Student: The target is RNA polymerase subunit sigma-70 from Bacillota, or possibly one domain of it, and the binder is an antibody Fv.

Target sequence: MRKVDKGVIKDEKSIIKDDLIAQLAIKGATQKFYISLVDDYVSLWQIKNNLIEDIEKRGVSVEYNNGGGQKGYKKNDSIAELNKTNAQMLKILSELGLRGADIKSCDIDDEL

Starting design: VH: QVQLQQSGAELVKPGASVKLSCKASGYTFTMSYMYWVKQRPGQGLEWIGEINPKKGTTNFNEKFKSKATLTVDKSSSTAYMQLSSLTSEDSAVYYCTRYPVFKYWGQGTLVTVSA VL: DIQMTQSPASLSVSVGETVTITCRASENIKNAAAWYQQKQGKSPQLLVYAASFLKDGVPSRFSGSGSGTQYSLKINSLQSEDFGSYYCQHTGLYSSTFGGGTKLEIK

Modelled complex:
């Protein structure tokens, strides 16, 4: 199970990177700075998947012990980190210019 | 693993229509445009057009605008190309390929137009 | 429309030689160029995208280069499996144009 999941994640990671580079190529924006941002995006994508996996395993509310043998529940920290990771990924796409008129995206449904 | 599986060879008469299919797997079908490419026997590659599988909107090489119709079925992750008013000039292998990186191609569908 | 003028149209070479295939675009295409290999009876196989990015799994003897209107595919130390047809492509936002192709044959 885990080995198969690792292989699938690696394939998707490569697909996302190649797709982003190809979109940058269409708009002529393949300078090394932009490629470095693509690598950052791919790294955050991996972190996002790890956070989603943690939430699936532990749920949105997790048990903690307050040191006196009493138990309580708190929000899974991965939820907040997932939101931050998502926001940063969107910021990278904006810095790459991959949300404007010079890109081709099926999600340009915000075209309004 | 990304795969594009195309429909089988077609033998058709001039003036008829044919509908080719391209079934996608291994990625989210609605995330990427689907492109169609023509190759006549012993000749080069020619872009026909593209479809946004999420919205169904299309864009064509002007040469093919009245020849080809592109559609999708989201529920089966399948793209279709219909070729109308067939002539011998339409005898070719037709490929589907996934944008934005054209590293995934269908195996091709041979269309033979013969009286 | 952007035209892609590919040369040579055919080439007869021996194993071990170095081959360069060129494409000239009718206008600046900003590195939006790809290169394909096609074996007889097979679908095209991507070699290079974005002018110089080698697809994973493609042997390092292949390389792409160029900018503006001039693009090249180089094959160092040609191997017997490298024979076939080669195509350049402009991958534009609203259109795509292929070069006329280069048939690479064994001498």
């Amino acid at each position: 199970m885990r080995k198969v999941d690792k292989g699938v994640i690696k394939d998707e990671k490569s697909i996302i990177k190649d797709d982003l580079i190809a979109q940058l190529a269409i708009k002529g924006a393949t300078q090394k700075f932009y490629i470095s941002l693509v690598d950052d995006y791919v790294s955050l994508w991996q972190i996002k998947n790890n956070l989603i996996e943690d939430i699936e395993k532990r749920g949105v509310s997790v048990e903690y012990n307050n040191g006196g043998g009493q138990k309580g529940y708190k929000k899974n920290d991965s939820i907040a980190e997932l939101n931050k990771t998502n926001a940063q990924m969107l910021k990278i796409l904006s810095e790459l210019g991959l949300r404007g008129a010079d890109i081709k995206s099926c999600d340009i449904d915000d075209e309004l | 693993q990304v795969q594009l599986q195309q429909s089988g060879a077609e033998l058709v008469k001039p003036g008829a229509s044919v509908k080719l299919s391209c079934k996608a797997s291994g990625y989210t079908f609605t995330m990427s445009y689907m492109y169609w490419v023509k190759q006549r026997p012993g000749q080069g590659l020619e872009w026909i057009g593209e479809i946004n599988p999420k919205k169904g909107t299309t864009n064509f090489n002007e040469k093919f605008k009245s020849k080809a119709t592109l559609t999708v079925d989201k529920s089966s992750s399948t793209a279709y190309m219909q070729l109308s008013s067939l002539t011998s000039e339409d005898s070719a292998v037709y490929y589907c390929t996934r944008y934005p990186v054209f590293k995934y191609w269908g195996q091709g569908t041979l269309v033979t137009v013969s009286a | 429309d952007i035209q892609m003028t590919q040369s040579p149209a055919s080439l007869s070479v021996s194993v071990g030689e170095t081959v360069t295939i060129t494409c000239r675009a009718s206008e600046n295409i900003k590195n939006a160029a790809a290169w394909y290999q096609q074996k007889q009876g097979k679908s095209p196989q991507l070699l290079v995208y974005a002018a110089s990015f080698l697809k994973d799994g493609v042997p390092s003897r292949f390389s792409g280069s160029g900018s503006g209107t001039q693009y090249s595919l180089k094959i160092n130390s040609l191997q017997s499996e490298d024979f076939g047809s080669y195509y350049c492509q402009h991958t534009g936002l609203y259109s795509s144009t292929f070069g006329g192709g280069t048939k690479l044959e064994i001498k």

How does this design sit on the target?

Tutor: All the structures and outcomes here are computed predictions, plausible but not verified by measurement. Numbering runs sequentially along each chain.

The design covers two patches. On a target helix, VH R98 and VH K103 form salt bridges with D19 and D18 respectively, while VH P100 rests on D19, VH V101 on A22, VL A50 on A25 and VL F53 on I21. Around a target loop, K104 pairs with VH E50 and is flanked by VH Y33, VH Y99 and VL L93. The VH CDR2 loop also covers target C106.

Student: So if I introduce VH K103->R, does binding go down?

Tutor: No, it is predicted to hold steady. Arginine keeps the salt bridge with target D18 and adds some packing there, so either positive side chain seems to serve. The starting sequence remains our working design, the best so far, on which the next step builds.

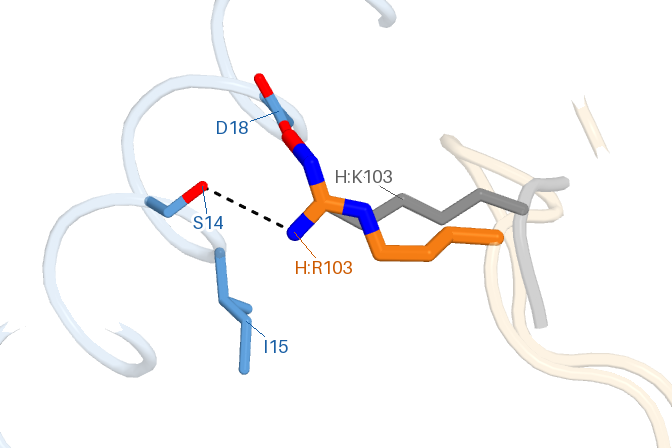
VH K103->R near target S14, I15 and D18, with the old side chain in gray, the new one in orange and target residues in blue. Each close-up shows one of several predicted models, with close polar atoms joined by dashes; some don't hold up in repeat predictions, and the text doesn't count them.

Student: Imagine a version that differs only by VH R98->V, VL A50->K and VL F53->I. How would its affinity compare?

Tutor: Its predicted affinity is lower, so the swaps are dropped. The original residues meet target D19, A25 and I21 respectively. Valine cannot make the salt bridge to D19, and lysine needs much more room than alanine. Either could hurt, but the variant has no reliable placement, and no single swap can be blamed.

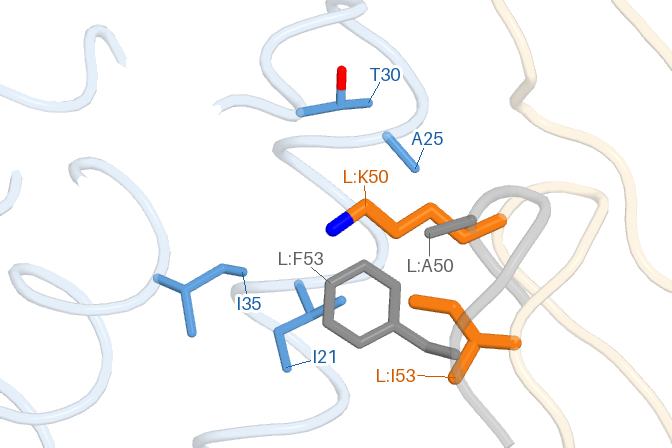
VL A50->K and VL F53->I, with target I21, A25, T30 and I35.

Student: Do VH E50->Y, VH Y99->L and VL A50->G give the target a stronger partner?

Tutor: No, a weaker one is expected, and the working design stays. VH E50 offers target K104 a negative charge, VH Y99 lies against that lysine, and VL A50 touches target A25. The new contacts are uncertain, though removing both a charge and an aromatic ring from around the lysine is a plausible cost.

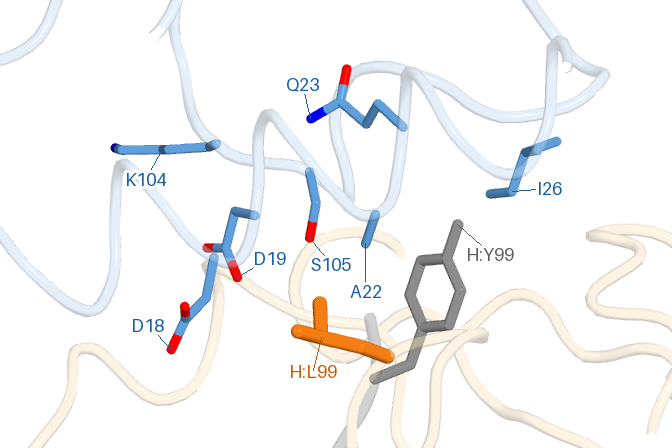
VH Y99->L, with target residues including D19, Q23 and K104.

Student: Does combining VH P100->Y, VH K103->R and VL L93->I compromise binding?

Tutor: Yes, it compromises predicted binding and is set aside. The old residues touch target D19, D18 and the D102 to K104 stretch respectively; where the new ones sit is unresolved. Since VH K103->R is tolerated alone, suspicion falls on trading the rigid proline for a bulky ring, or on isoleucine branching near the backbone that hydrogen-bonds to target K104.

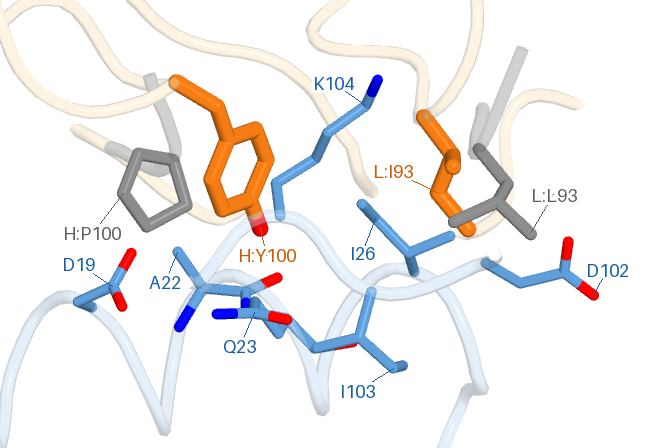
VL L93->I and VH P100->Y, with target residues including D19, D102, I103 and K104.

Student: Does VL Y49->A alone strengthen binding?

Tutor: No, modelled binding gets weaker, so tyrosine stays. This framework residue only grazes target I21 and A22, yet with alanine no convincing complex emerges. Such light contacts hardly explain the loss. Perhaps the ring also supports the neighbouring binding loops.

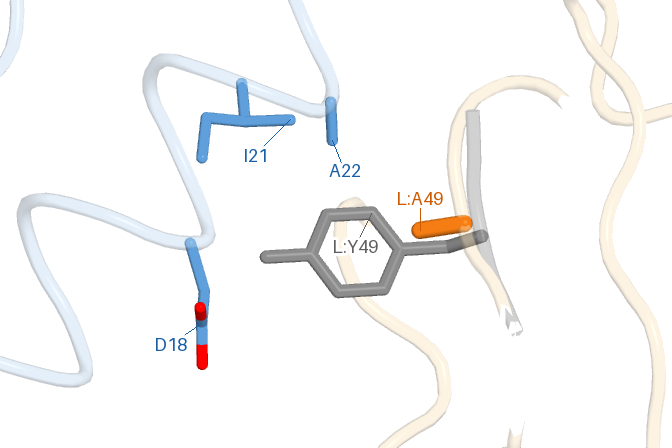
VL Y49->A, with target D18, I21 and A22.

Student: If I introduce just VH P100->N, does binding go down?

Tutor: Yes, it is predicted to drop, and we keep the proline that rests on target D19. Asparagine could in principle hydrogen-bond to that aspartate, but no dependable arrangement appears. Both steps that replace this proline lose ground, which suggests that its backbone constraint helps shape VH CDR3.

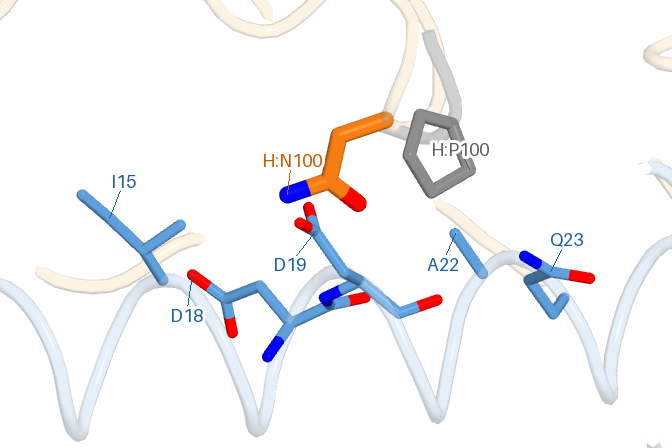
VH P100->N laid onto the earlier design's pose, with target residues including I15, D18 and D19.

Student: Picture the working design with VH Y33->E, VL F53->Y and VL T91->S. How would its affinity compare?

Tutor: Computed affinity is lower, so none is kept. VH Y33 lies against target K104 and C106, VL F53 against target I21, and VL T91 has no lasting contact. Glutamate might seem a natural partner for the lysine, but the variant's position is unclear, and its effect cannot be separated from the VL swaps.

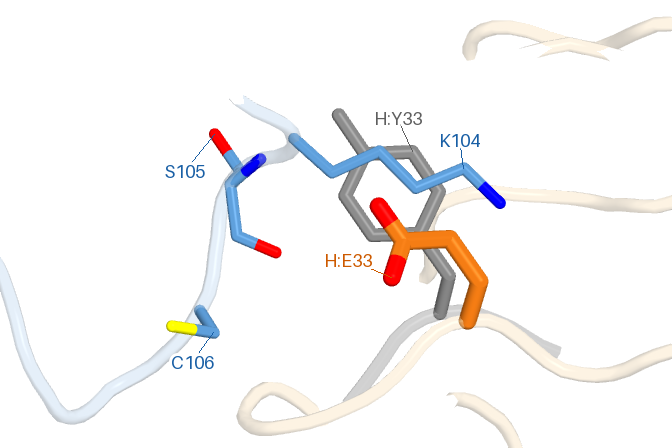
VH Y33->E, with target K104, S105 and C106.

Student: Would VH Y33->R, VL A32->G and VL L93->R make a stronger partner?

Tutor: No, an equivalent one is predicted, so the working design is unchanged. The contacts do shift. VH R33 forms a salt bridge with target D110 instead of touching K104 and C106. VL R93 leaves target D102 to K104 for I108, and VL G32 loses a faint touch on target I26.

Elsewhere, VH E50 and VH Y99 release target K104, and VH K54 comes off target C106. The new contacts apparently just offset the lost ones.

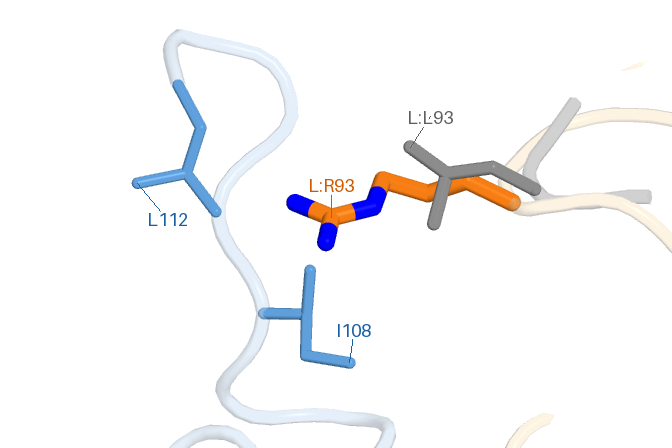
VL L93->R, with the old binder laid onto the new pose, beside target I108 and L112.

Student: Does VL N31->L compromise binding?

Tutor: No, it's a large predicted improvement, and this becomes the working design. The asparagine in VL CDR1 only brushes target A25. Leucine nestles against target A25, G28 and T30, and its backbone hydrogen-bonds to the backbone of A25. Its neighbours join in, VL K30 against target K27 and VL A32 against target I26.

A leucine side chain cannot make that hydrogen bond itself. More likely, its nonpolar surface fits the small residues where the target helix turns into a loop, seating this part of VL CDR1 closely enough for the backbones to meet.

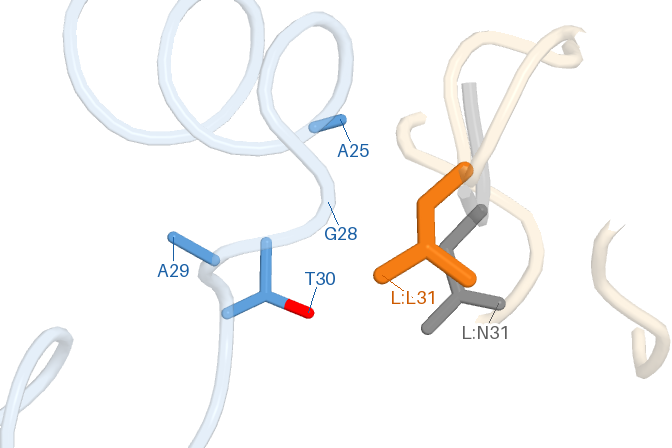
VL N31->L, with target A25, G28, A29 and T30.

Student: Does adding VL A50->Y strengthen binding?

Tutor: No, predicted binding gets far weaker, and alanine stays. It now sits at the fringe of target I21 and A25, while the tyrosine variant cannot be placed with confidence. Light contact need not mean spare room: a large ring may crowd the helix end that VL L31 holds.

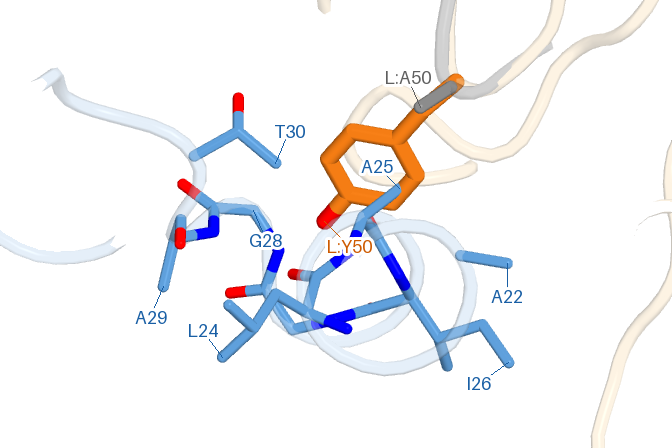
VL A50->Y laid onto the earlier design's pose, with target A22 and L24 through T30.

Student: So if I introduce VH K54->D, VH Y99->F and VL L31->W, does binding go down?

Tutor: Yes, it falls sharply in the prediction, so all are discarded. Aspartate reverses the charge that pairs with target D107, phenylalanine strips the hydroxyl from a ring beside target K104, and tryptophan puts a much larger group where leucine fits target A25, G28 and T30. Each is a possible cause, with no trustworthy structure to choose among them.

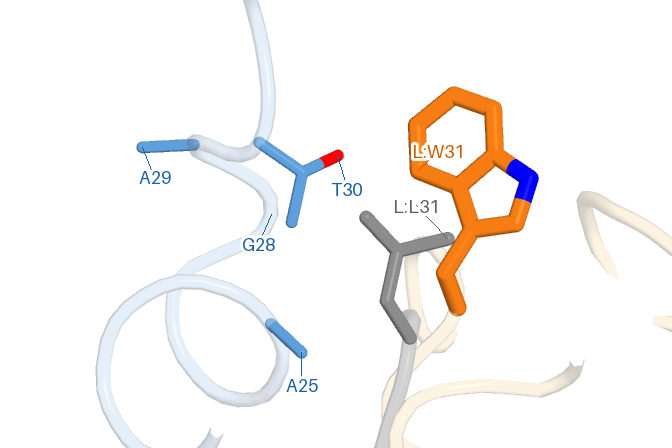
VL L31->W, with target A25, G28, A29 and T30.

Student: Suppose the only difference is VH N52->R. How would affinity compare?

Tutor: Expected affinity is roughly unchanged, and the swap is not carried forward. Asparagine touches target C106 and hydrogen-bonds to D109, whereas arginine forms a salt bridge with target D107. VH M31 gains contact with target I108, but VH Y33 and VH P53 lose target C106, and VH K55 loses target D109. It looks like an even trade.

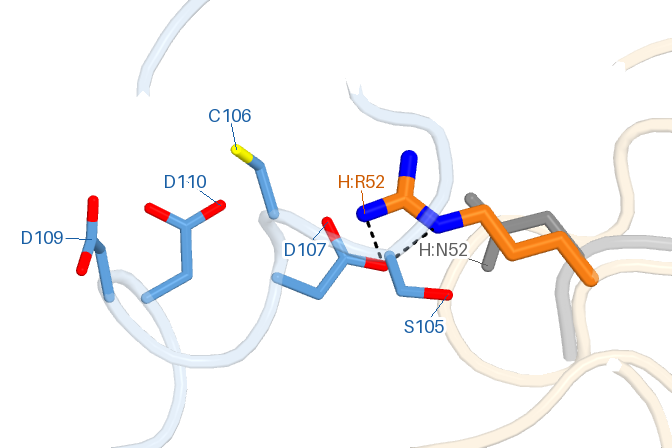
VH N52->R, with target residues including C106, D107 and D109.

Student: Does VL S95->T give the target a stronger partner?

Tutor: No, the modelled partner is equivalent, so serine stays. Neither residue makes sustained contact from this spot in VL CDR3, so the extra methyl group presumably has nothing on the target to engage.

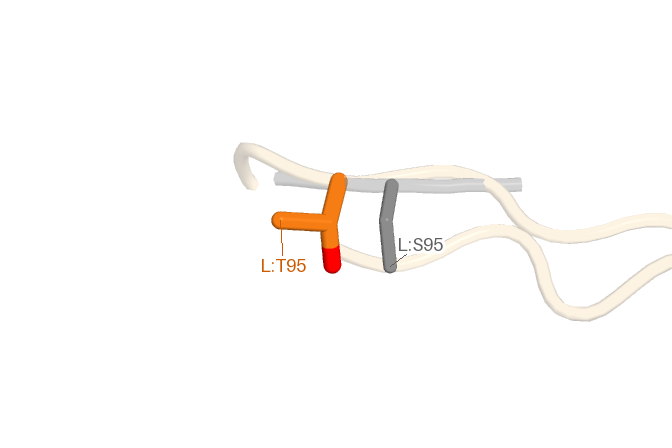
VL S95->T, with no target residue close enough to be drawn.

Student: Do VH Y33->D, VL T91->N and VL S96->T together compromise binding?

Tutor: No, they improve predicted binding, and all three enter the working design. VH D33 replaces tyrosine's packing on target K104 and C106 with a salt bridge to K104. VL position 91 skims target I26 before and after, and VL position 96 still has no steady partner. Some packing is lost: VH N52 on target C106, VH K55 on target D109 and VL L93 on target I26.

The salt bridge is the most visible gain, but no variant isolates it. Charge alone may not suffice, since glutamate here belongs to a losing combination and arginine to a neutral one. Aspartate's shorter reach or the accompanying swaps could matter.

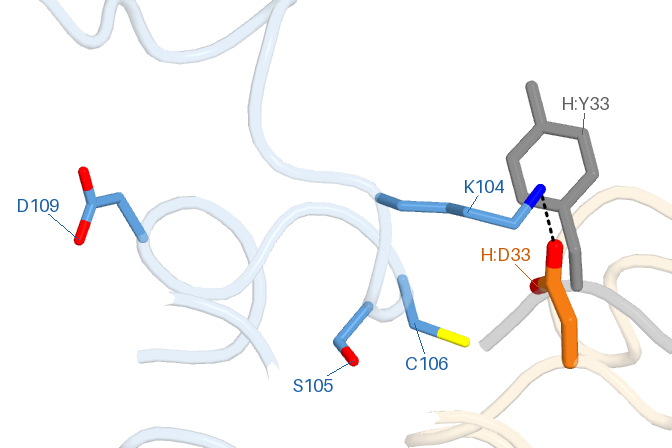
VH Y33->D, with target K104, S105, C106 and D109.

Student: Does VH V101->L strengthen binding?

Tutor: Yes, it strengthens computed binding and joins the working design. By this stage the valine in VH CDR3 rests on target D18, while leucine spans both D18 and A22. Those residues lie about one helical turn apart, so the longer nonpolar side chain probably covers more of the same helix face.

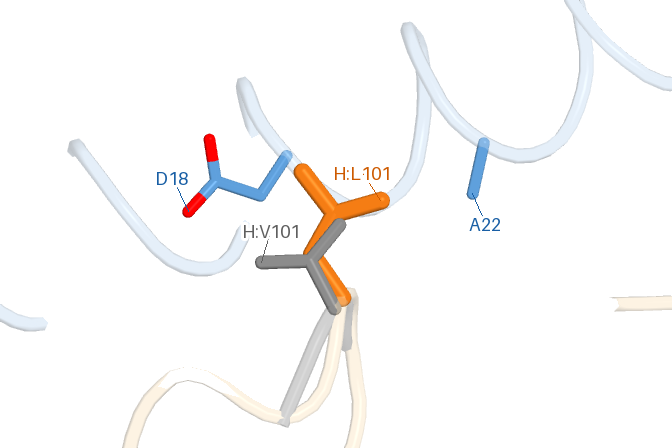
VH V101->L, with target D18 and A22.

Student: And if I introduce VH K54->F, does binding go down?

Tutor: Yes, a steep drop is predicted, so lysine stays. It now only brushes target D107 and D110, and the variant has no well-defined placement, so direct contacts explain little. A positive charge may suit this acidic stretch even at a distance, an attraction phenylalanine cannot supply.

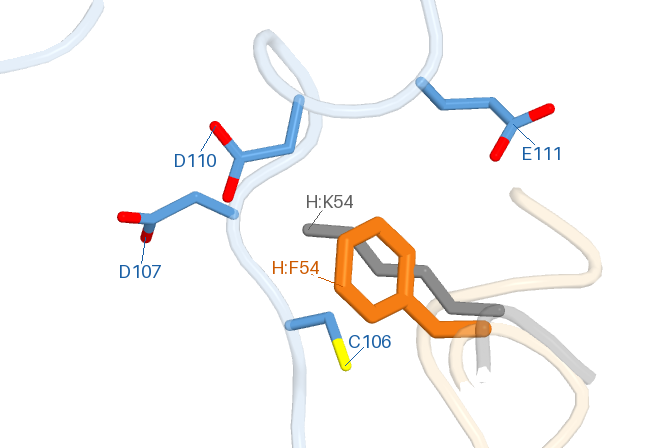
VH K54->F laid onto the earlier design's pose, with target C106, D107, D110 and E111.

Student: Imagine VH M31->R, VH K54->Y and VL A50->G together. How would affinity compare?

Tutor: Predicted affinity is far lower, and the working design stands. VH M31 sits against target E12, I15, I16 and W45, a largely hydrophobic patch that may accept arginine poorly. The step also removes the lysine near target D107 and D110, and the methyl group near target I21 and A25. The new contacts are unresolved, as is each swap's share of the loss.

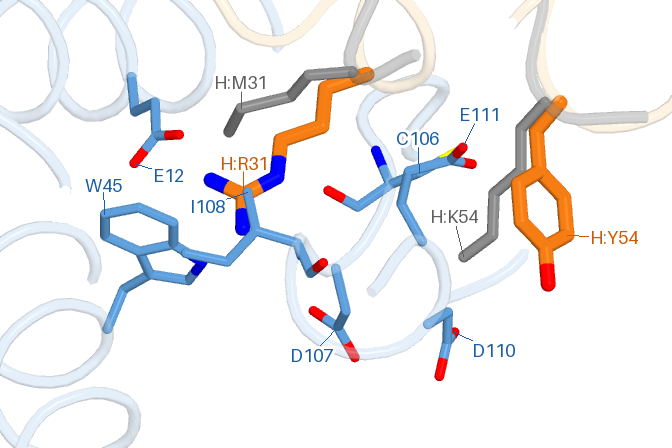
VH M31->R and VH K54->Y laid onto the earlier design's pose, with target residues including E12, W45, D107 and D110.

Student: Would VH Y27->N, VH T30->L and VL K30->V give the target a stronger partner?

Tutor: No, a far weaker one is expected, so they are left out. VH Y27 lightly touches target D11 and I15, VH T30 has no persistent contact, and VL K30 lies along target K27 and G28. Valine may be too short to keep that packing, and the VH swaps may reshape VH CDR1, but without a credible complex these remain guesses.

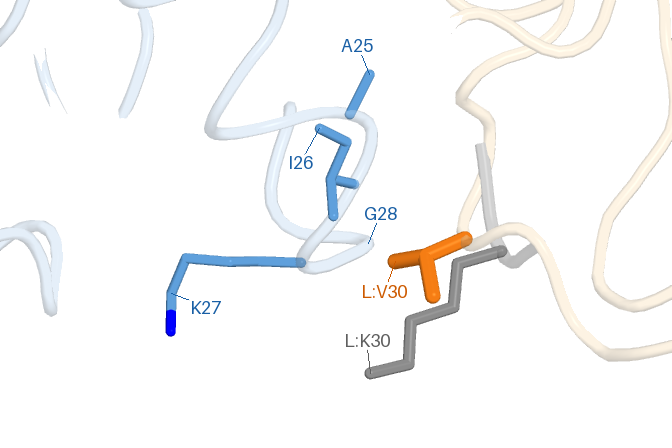
VL K30->V laid onto the earlier design's pose, with target A25, I26, K27 and G28.

Student: Which design comes out best overall?

Tutor: The one carrying VH Y33->D, VH V101->L, VL N31->L, VL T91->N and VL S96->T. It is predicted to bind far better than the start, and its interface is modelled with confidence.

Final design: VH: QVQLQQSGAELVKPGASVKLSCKASGYTFTMSDMYWVKQRPGQGLEWIGEINPKKGTTNFNEKFKSKATLTVDKSSSTAYMQLSSLTSEDSAVYYCTRYPLFKYWGQGTLVTVSA VL: DIQMTQSPASLSVSVGETVTITCRASENIKLAAAWYQQKQGKSPQLLVYAASFLKDGVPSRFSGSGSGTQYSLKINSLQSEDFGSYYCQHNGLYSTTFGGGTKLEIK

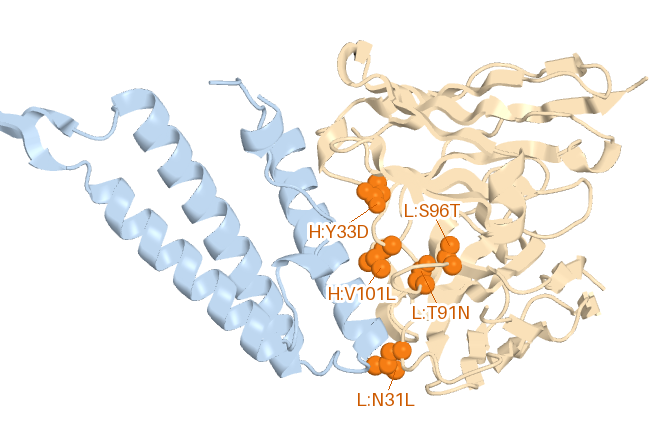
The whole final complex, with the target in pale blue, the binder in pale orange and side chains that differ from the start as orange spheres.

Student: What does this target want from a binder?

Tutor: The predictions favor medium-sized nonpolar side chains along the target helix. The best supported are VL L31, against target A25, G28 and T30, and VH L101, across target D18 and A22, since each helps as a lone swap. VH M31 covers the hydrophobic patch around target W45, the rigid VH P100 lies on target I15, D18 and D19, and the VL Y49 ring meets target I21.

They also favor matching charges. In the final complex, target K104 takes salt bridges from VH D33 and VH E50 and a hydrogen bond from VH Y35. VH R98 now pairs with target D11, and VH K103 with target D18. VH Y99 links the two patches, touching target K104 and hydrogen-bonding to D19 and Q23.

The predictions argue against a large ring at VL position 50, trimming VL Y49, replacing VH P100, or giving up the lysine at VH position 54. Even lightly touching residues can matter, and a new salt bridge seems to bring little when it displaces equally useful contacts.